Substitutions in a Minibinder for a Cyanobacterial Glutathione Reductase

The target was glutathione reductase from Cyanobacteriota, or possibly one domain of it: MSMPVPSRPSGYRLGSGDAPVQIEVFIDLECPFSKKAWPTVLAVANHYESESVAITAHPIVLCDHRQSWDLTKAVVAIAGDDPQRAWQFMSHLYQHQPNYVQDAFDHKTRQDLWRLVSELAAKFDPAWETSDLAQQISDEEGSVASRAKASVRYAISRGVWSTPTIFINGSPVPELESSSTISDWQAVIDPML

The starting binder was a three-helix protein of 63 residues: MDEWEKLQREIIESYKEAIKERGGLSKEEKENAKEYLEDSLEYAEKNGLDAEPLEEFLKIIEF

Predicted structure:
Amino acid sequence: MSMPVPSRPSGYRLGSGDAPVQIEVFIDLECPFSKKAWPTVLAVANHYESESVAITAHPIVLCDHRQSWDLTKAVVAIAGDDPQRAWQFMSHLYQHQPNYVQDAFDHKTRQDLWRLVSELAAKFDPAWETSDLAQQISDEEGSVASRAKASVRYAISRGVWSTPTIFINGSPVPELESSSTISDWQAVIDPML
Amino acid sequence: MDEWEKLQREIIESYKEAIKERGGLSKEEKENAKEYLEDSLEYAEKNGLDAEPLEEFLKIIEF
Repeated sequence: MSMPVPSRPSGYRLGSGDAPVQIEVFIDLECPFSKKAWPTVLAVANHYESESVAITAHPIVLCDHRQSWDLTKAVVAIAGDDPQRAWQFMSHLYQHQPNYVQDAFDHKTRQDLWRLVSELAAKFDPAWETSDLAQQISDEEGSVASRAKASVRYAISRGVWSTPTIFINGSPVPELESSSTISDWQAVIDPML
Repeated sequence: MDEWEKLQREIIESYKEAIKERGGLSKEEKENAKEYLEDSLEYAEKNGLDAEPLEEFLKIIEF
């Protein structure tokens, strides 16, 4: 069975597609280690010229992180074609991670999650029309769900089973961990420039 | 059917399709997947949560 070609590249890239250093960071919105890493990933993206270093963030869904499924679809819906908006919303979600991780939701319904996500989206961008967000998320045949499924397919094709996972120019970089500092990242990146 | 079960089965089906399309998992990938699933199953049992979809997926990974 042949793999269907997705309608757009996976992930959300900041920086130039022509940059000689292409970083990919796979993250999960429920993962505490992804949350821990995220401020440093932002700092790296802001430190380098966009023509020198590009970073693609891949919000994926680990197989046991059920709330991440609907949250990733929310990122797709809110971002549209704007990678920077995707990164900003993911930052907003990580600030609220205690409200949606598994122990917060052991006794809540999926409808409770849709209400929370709609509330978070409205706080993120009060001017954006959020009234249809729950409907978009719940529609498993829609484009939002299709994009979330594609992110899982891409992660599996790359052998990604944990988050955060970092590649630079297509090669895994396991020495960069959730606790790595911006100096640790610079030590890997700077020799390549 | 419970909305959480429907959601969990959709995630698992996406994984099954992706694994089939790439031709399976390496030994290391199977071991990593088992560790994730076993931790999740232990959590679900401890907290009285439905674990059946993840149990079914674990059996598939072991093949």

The site centered on a target loop containing V61, L62, C63 and D64. On one side lay R66, W69 and the stretch from Q102 to L113, and on the other a helix bearing K149, V152, R153 and I156, followed by W161. The binder's first helix spanned the site, with W4 toward one end and Y15 toward the other. All structures and outcomes were computed, with binding inferred from models of the complex and never measured. Each round modified the working design, the best found up to that point.

Round 1 tested Y15R in the first helix. The tyrosine had hydrogen-bonded to the backbone of target V61 and rested among L62, C63, V152, I156 and W161. The substitution was predicted to be strongly deleterious. The binder could not be placed reliably, perhaps because a flexible, charged side chain suited this nonpolar patch poorly.

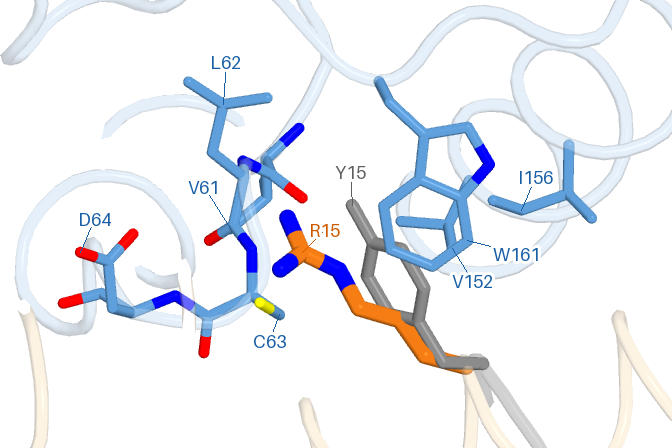
Y15R is overlaid on the earlier pose, with the old side chain in gray, the new in orange, and target residues including V61, I156 and W161 in blue. These views use one predicted model apiece and draw its polar contacts as dashes; some don't hold up in repeat predictions, and the text doesn't count them.

Round 2 combined W4T, E10Y and L37I. W4 had nestled among target residues including R66, F105, R110 and L113 and hydrogen-bonded to the K108 backbone. E10 had lain against target E140, and L37, in the second helix, against C63. The variant was far less likely to bind, by the model, and had no dependable orientation. Loss of the large indole ring was a plausible cause, although it was not tested alone.

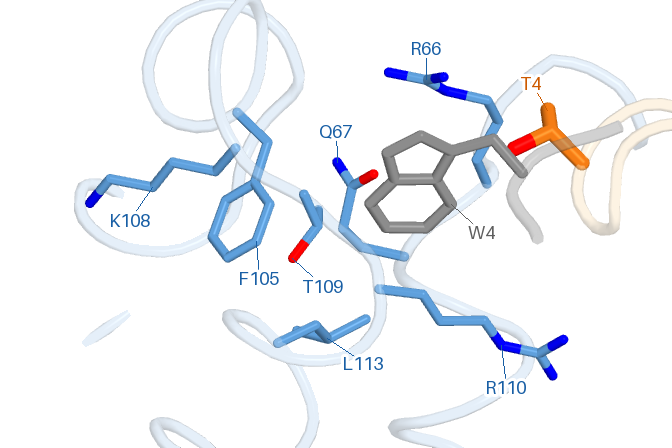
W4T is shown with target R66, F105, K108, R110 and L113.

Round 3 made S14E in the first helix, where serine had only grazed target W69, K149 and V152. The change was predicted to be neutral and was not kept. Glutamate lay along K149 and formed a salt bridge with R153, but losses elsewhere, including the bridge from binder E3 to target R110, may have offset these gains.

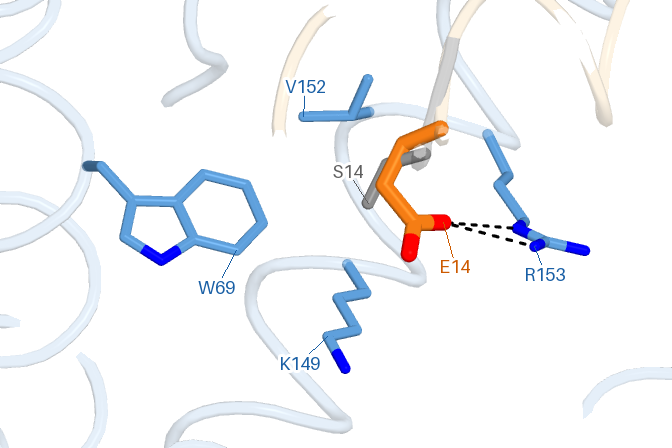
S14E is shown with target W69, K149, V152 and R153.

In round 4, E17V replaced a first-helix glutamate that had no persistent target contact. The modelled interaction got much weaker. Valine found no partner either, yet the binder shifted and its E3 left target R110. The contacts at position 17 did not explain this result.

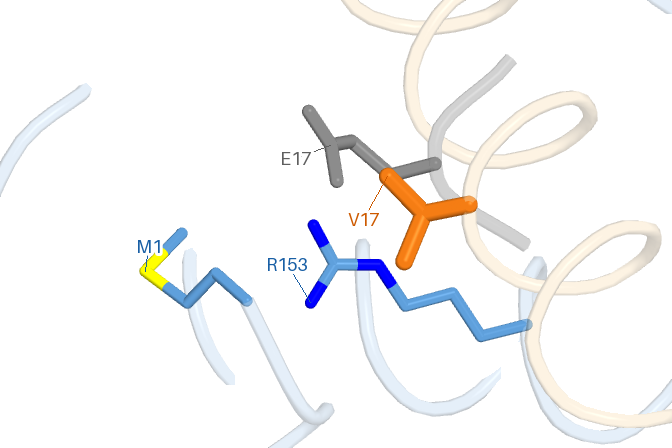
E17V appears with target M1 and R153.

Round 5 tested Y15M, replacing the tyrosine that lay between the target's central loop and W161. This variant was predicted to bind more weakly. Methionine still touched target C63 and I156 but lost L62, V152, W161 and the hydrogen bond to V61. Nonpolar character alone apparently could not replace a broad ring tipped with a hydroxyl.

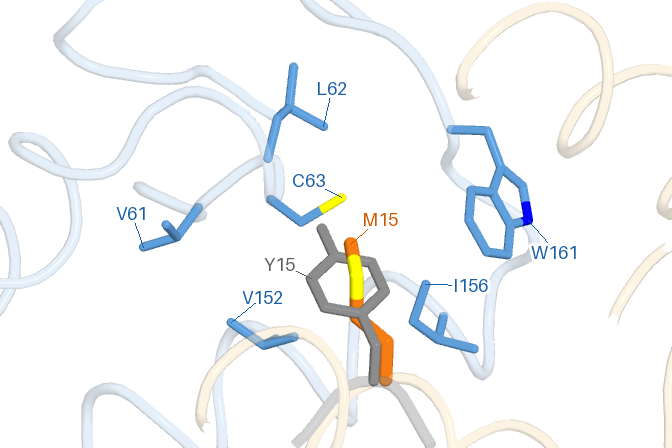
Y15M is shown among target V61, C63, I156 and W161.

Round 6 made L25T in the loop after the first helix, where leucine had leaned on target W161. The result was far inferior by the score. Threonine still reached W161, but the binder moved, bringing its E3 from target R110 to E140. The larger, nonpolar leucine may have helped to hold the original orientation.

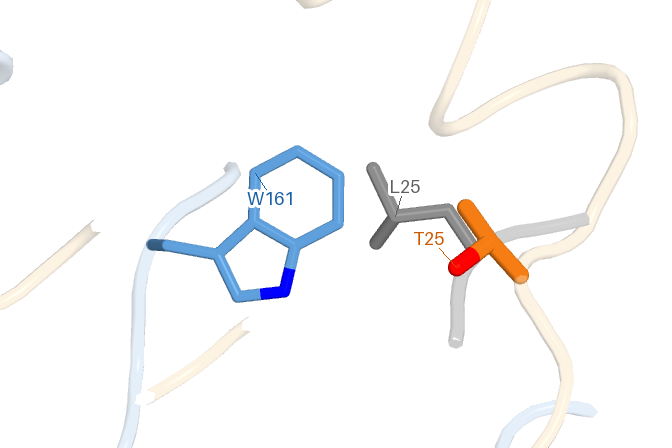
L25T is shown beside target W161, with the old binder overlaid on the new pose.

Round 7 brought together L25K, E29L and I61D. L25 had rested on target W161, which E29 in the second helix and I61 in the third only brushed. The set was predicted to be highly deleterious, and no reliable complex emerged. Exchanging two nonpolar residues for charged ones could have disturbed the fold or the surface facing W161, but the effects could not be separated.

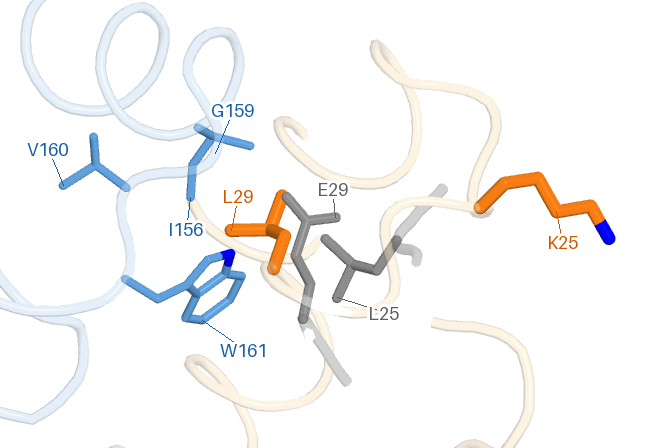
E29L and L25K are overlaid on the earlier pose near target I156, G159, V160 and W161.

Round 8 introduced E10R, K20R and I61R. E10 had sat near the like-charged target E140, K20 had lacked a regular partner, and I61 had skimmed target W161. By the model, binding became much less likely, and the binder's placement was uncertain. Any benefit from a positive charge near E140 was apparently outweighed, possibly by the loss of nonpolar I61.

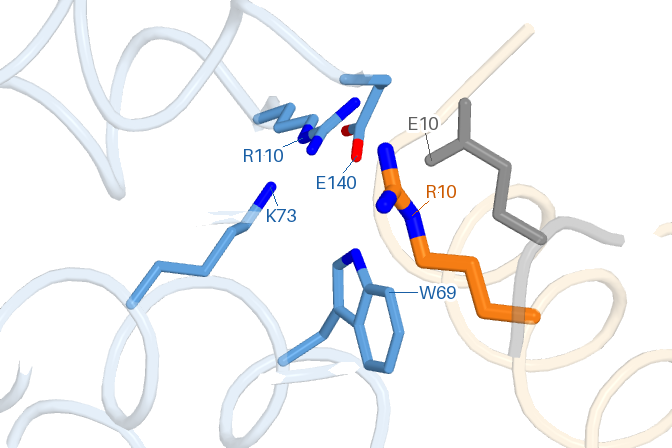
E10R is overlaid on the earlier pose beside target W69, K73, R110 and E140.

Round 9 tested E3D near the start of the first helix, where glutamate had lain against target R110 and formed a salt bridge with it. The modelled interaction got weaker. Aspartate still touched R110 and hydrogen-bonded to Q111, but the bridge was gone. Its shorter reach probably suited this position less well.

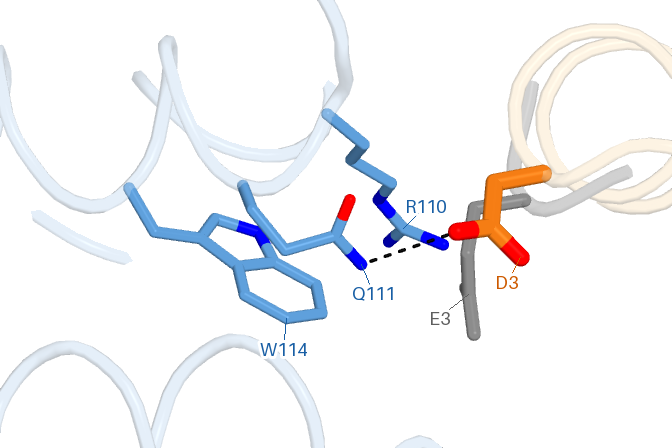
E3D is shown with target R110, Q111 and W114.

In round 10, E29V changed a second-helix residue at the fringe of target G159 and W161. The variant was predicted to bind far more weakly. Valine made no lasting contact, and the binder shifted, drawing its W4 away from target Q67 and F105. Valine's low helix propensity may have contributed, since the local contacts offered little explanation.

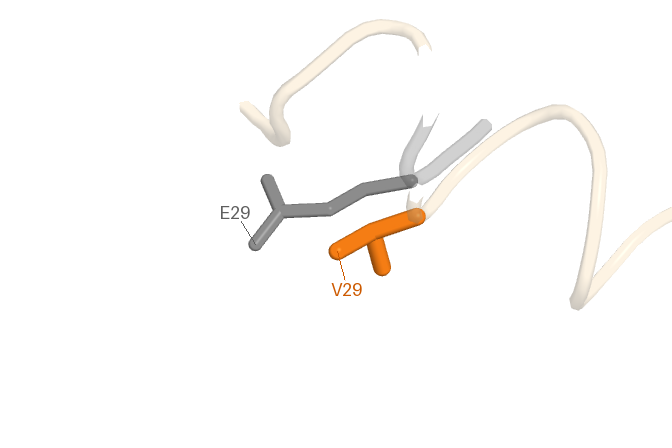
E29V is shown with the old binder overlaid on the new pose and no target residue near enough to draw.

Round 11 made L7I in the first helix, where leucine had touched target R66, W69 and R110. The substitution was predicted to be beneficial and entered the working design. Isoleucine met the same residues, so no new partner explained the gain. Its branching may have fitted better between the tryptophan ring and the nonpolar stems of the arginines.

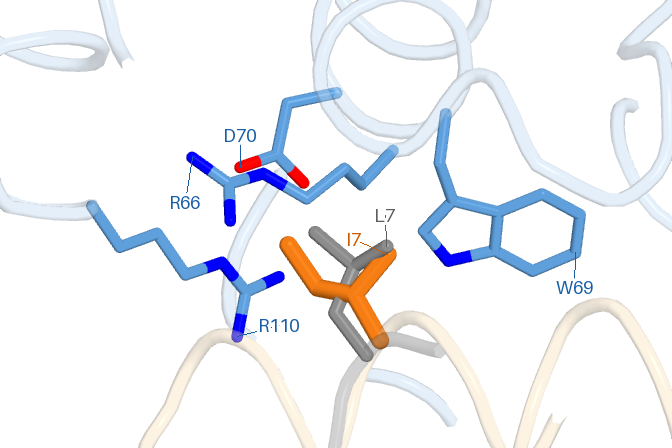
L7I is shown with target R66, W69, D70 and R110.

Round 12 tested Q8E on this new background. The glutamine, also in the first helix, had hydrogen-bonded to the backbone of target C63. The variant was inferior by the score. Glutamate gave up that bond for a salt bridge with target R66. An amide can donate a hydrogen bond whereas a carboxylate cannot, and the backbone contact seemed to be worth more than the charge pair.

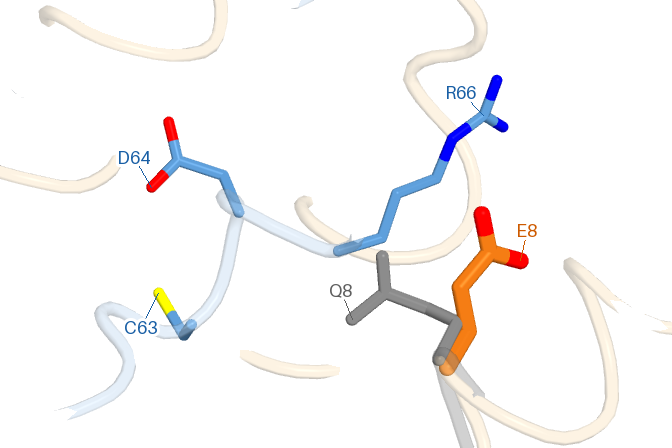
Q8E appears beside target C63, D64 and R66.

In round 13, E3P replaced the glutamate paired with target R110. The model made this variant much less likely to bind and gave it no trustworthy position. Proline removed the long acidic side chain and may also have altered the backbone next to binder W4.

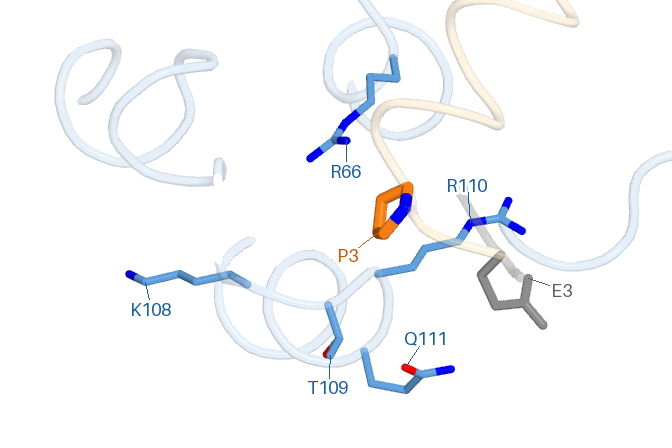
E3P is overlaid on the earlier pose near target T109, R110 and Q111.

Round 14 repeated Y15R, now alongside I7. The tyrosine had again been bonded to the target's V61 backbone and surrounded by its nonpolar patch. Predicted binding was far weaker. This time arginine could be placed, and it kept the V61 bond and contact with C63, V152 and I156, but missed L62 and W161. Binder Q8 also lost its bond to target C63. A hydrogen bond to V61 thus appeared insufficient without the aromatic ring.

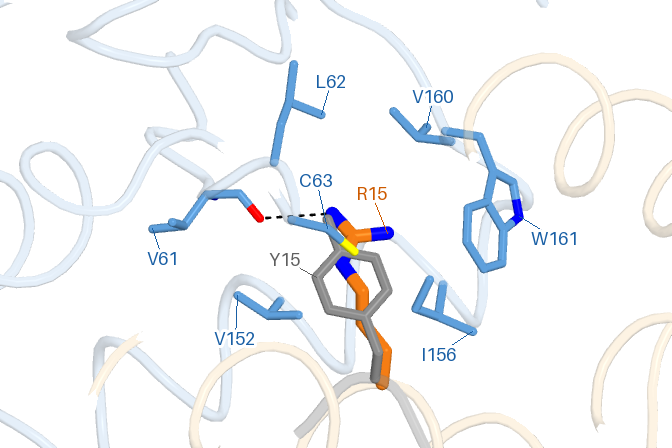
Y15R is shown among target V61, L62, C63, I156 and W161.

Round 15 combined S14E, A18V and L49R. In the working design, S14 had touched target V152, A18 had met R153 and I156, and L49, in the loop after the second helix, had lain against Q102 and D106. The modelled interaction got stronger, and all three were carried forward. E14 formed salt bridges with target K149 and R153, V18 extended its contacts to S157, and R49 bridged to D103 and D106. Matching charges at both ends of the site probably helped, but no single substitution could be credited, and S14E alone had been neutral in the starting design.

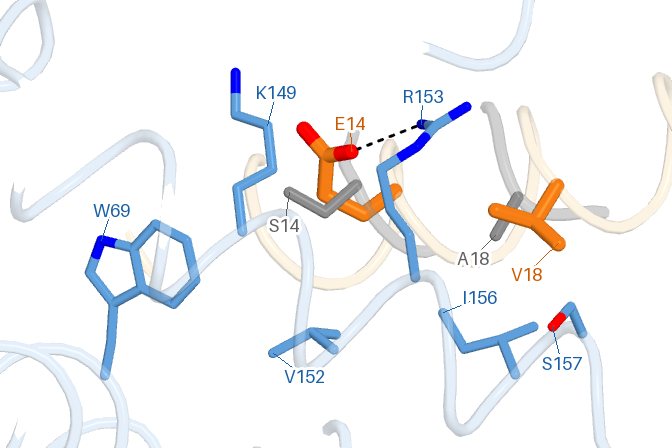
S14E and A18V are shown with target K149, R153, I156 and S157.

Round 16 applied Y15Q, E17D and R49E. Y15 had contacted target V61, C63, I156 and W161, E17 had by now formed a salt bridge with R153, and R49 had paired with D103 and D106. Together the changes were predicted to be strongly deleterious. Q15 lost V61 and C63, the shorter D17 scarcely reached R153, and E49 left the aspartates for target R66. Any of these losses could have contributed.

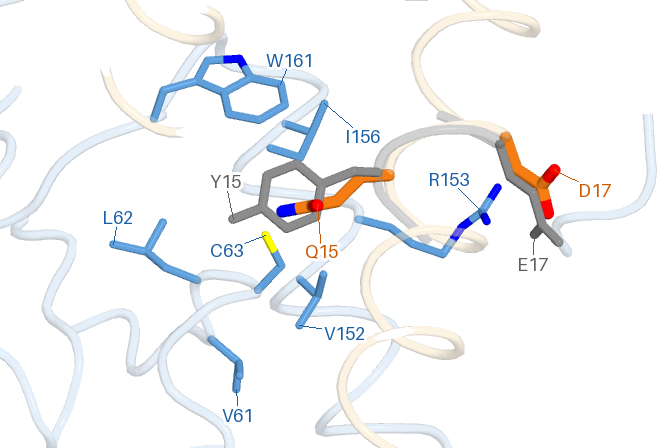
Y15Q and E17D are shown with target V61, C63, R153, I156 and W161.

Round 17 made I19Q late in the first helix, where isoleucine had rested on target W161. This design was less likely to bind, by the model. Glutamine kept the contact, but its polar amide was presumably a poorer match for the indole ring than a hydrocarbon side chain.

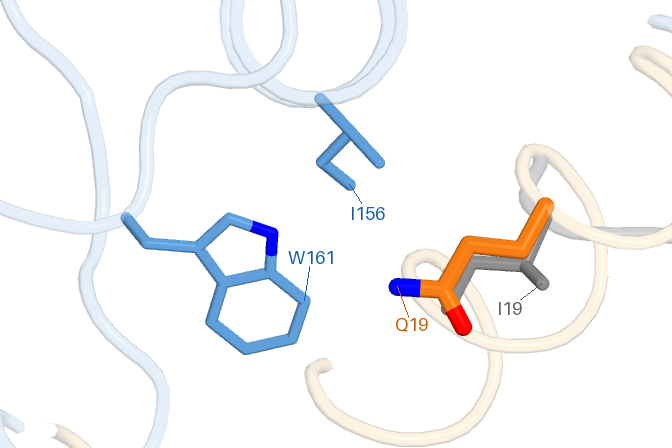
I19Q appears beside target I156 and W161.

Round 18 tested I11M in the middle of the first helix, where isoleucine in the working design had touched only target V61. The variant was predicted to bind more tightly and was adopted. Methionine reached V61, C63 and W69, while binder L54 gained contact with target D64. The longer, unbranched side chain probably filled the space between the central loop and W69 more fully.

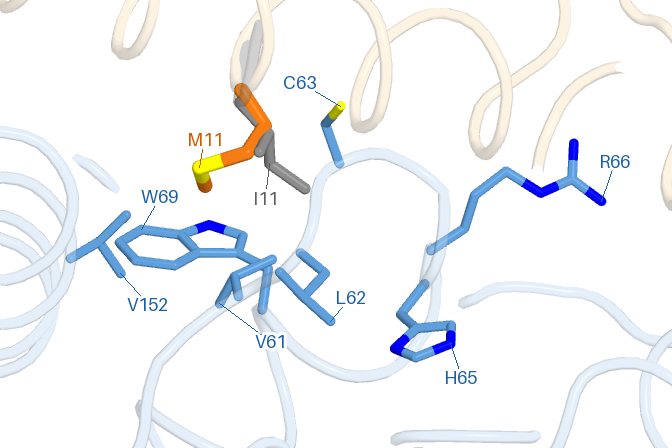
I11M is shown among target V61, C63, R66 and W69.

The best design overall carried L7I, I11M, S14E, A18V and L49R. It was far superior to the start by the score, and its interface was predicted with confidence. Its sequence was: MDEWEKIQREMIEEYKEVIKERGGLSKEEKENAKEYLEDSLEYAEKNGRDAEPLEEFLKIIEF

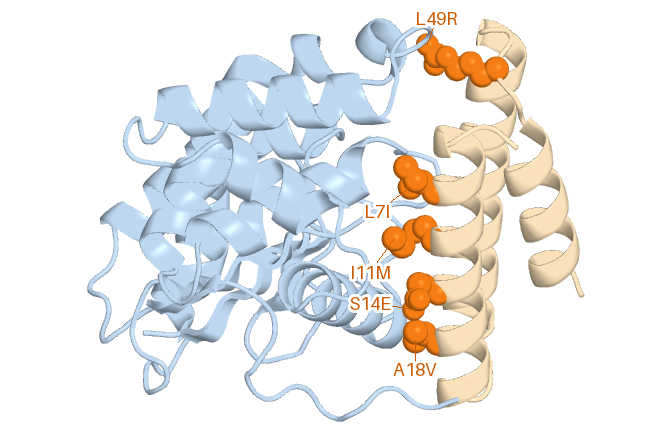
The final complex is shown with the target in pale blue, the binder in pale orange, and side chains that differ from the start as orange spheres.

For this target, the predictions favored a helix with two aromatic anchors and a nonpolar face between them. Binder W4 sat beside target F105, R110 and L113, and binder Y15 joined the target's V61 backbone to I156 and W161. The evidence was firmer for Y15, since W4 was never changed alone. Along this helix, the preferred residues were isoleucine at 7 and methionine at 11 against target W69, glutamine at 8 for the C63 backbone, and isoleucine at 19 against W161, backed by leucine at loop position 25. In the second helix, Y36 and S40 hydrogen-bonded to target D64, though neither was varied.

Around this core, the predictions favored long side chains of complementary charge: binder glutamates at 3 near target R110 and at 14 and 17 facing the K149 and R153 patch, with valine nearby at 18, and arginine at 49 facing D103 and D106. The choices at 14, 18 and 49 were supported only as a group. The predictions disfavored replacing Y15, making positions 19 or 25 polar, trading the Q8 backbone bond for a salt bridge, and putting aspartate or proline at 3. They also disfavored valine at helical positions 17 and 29, even though the glutamates it replaced had made little or no contact with the target.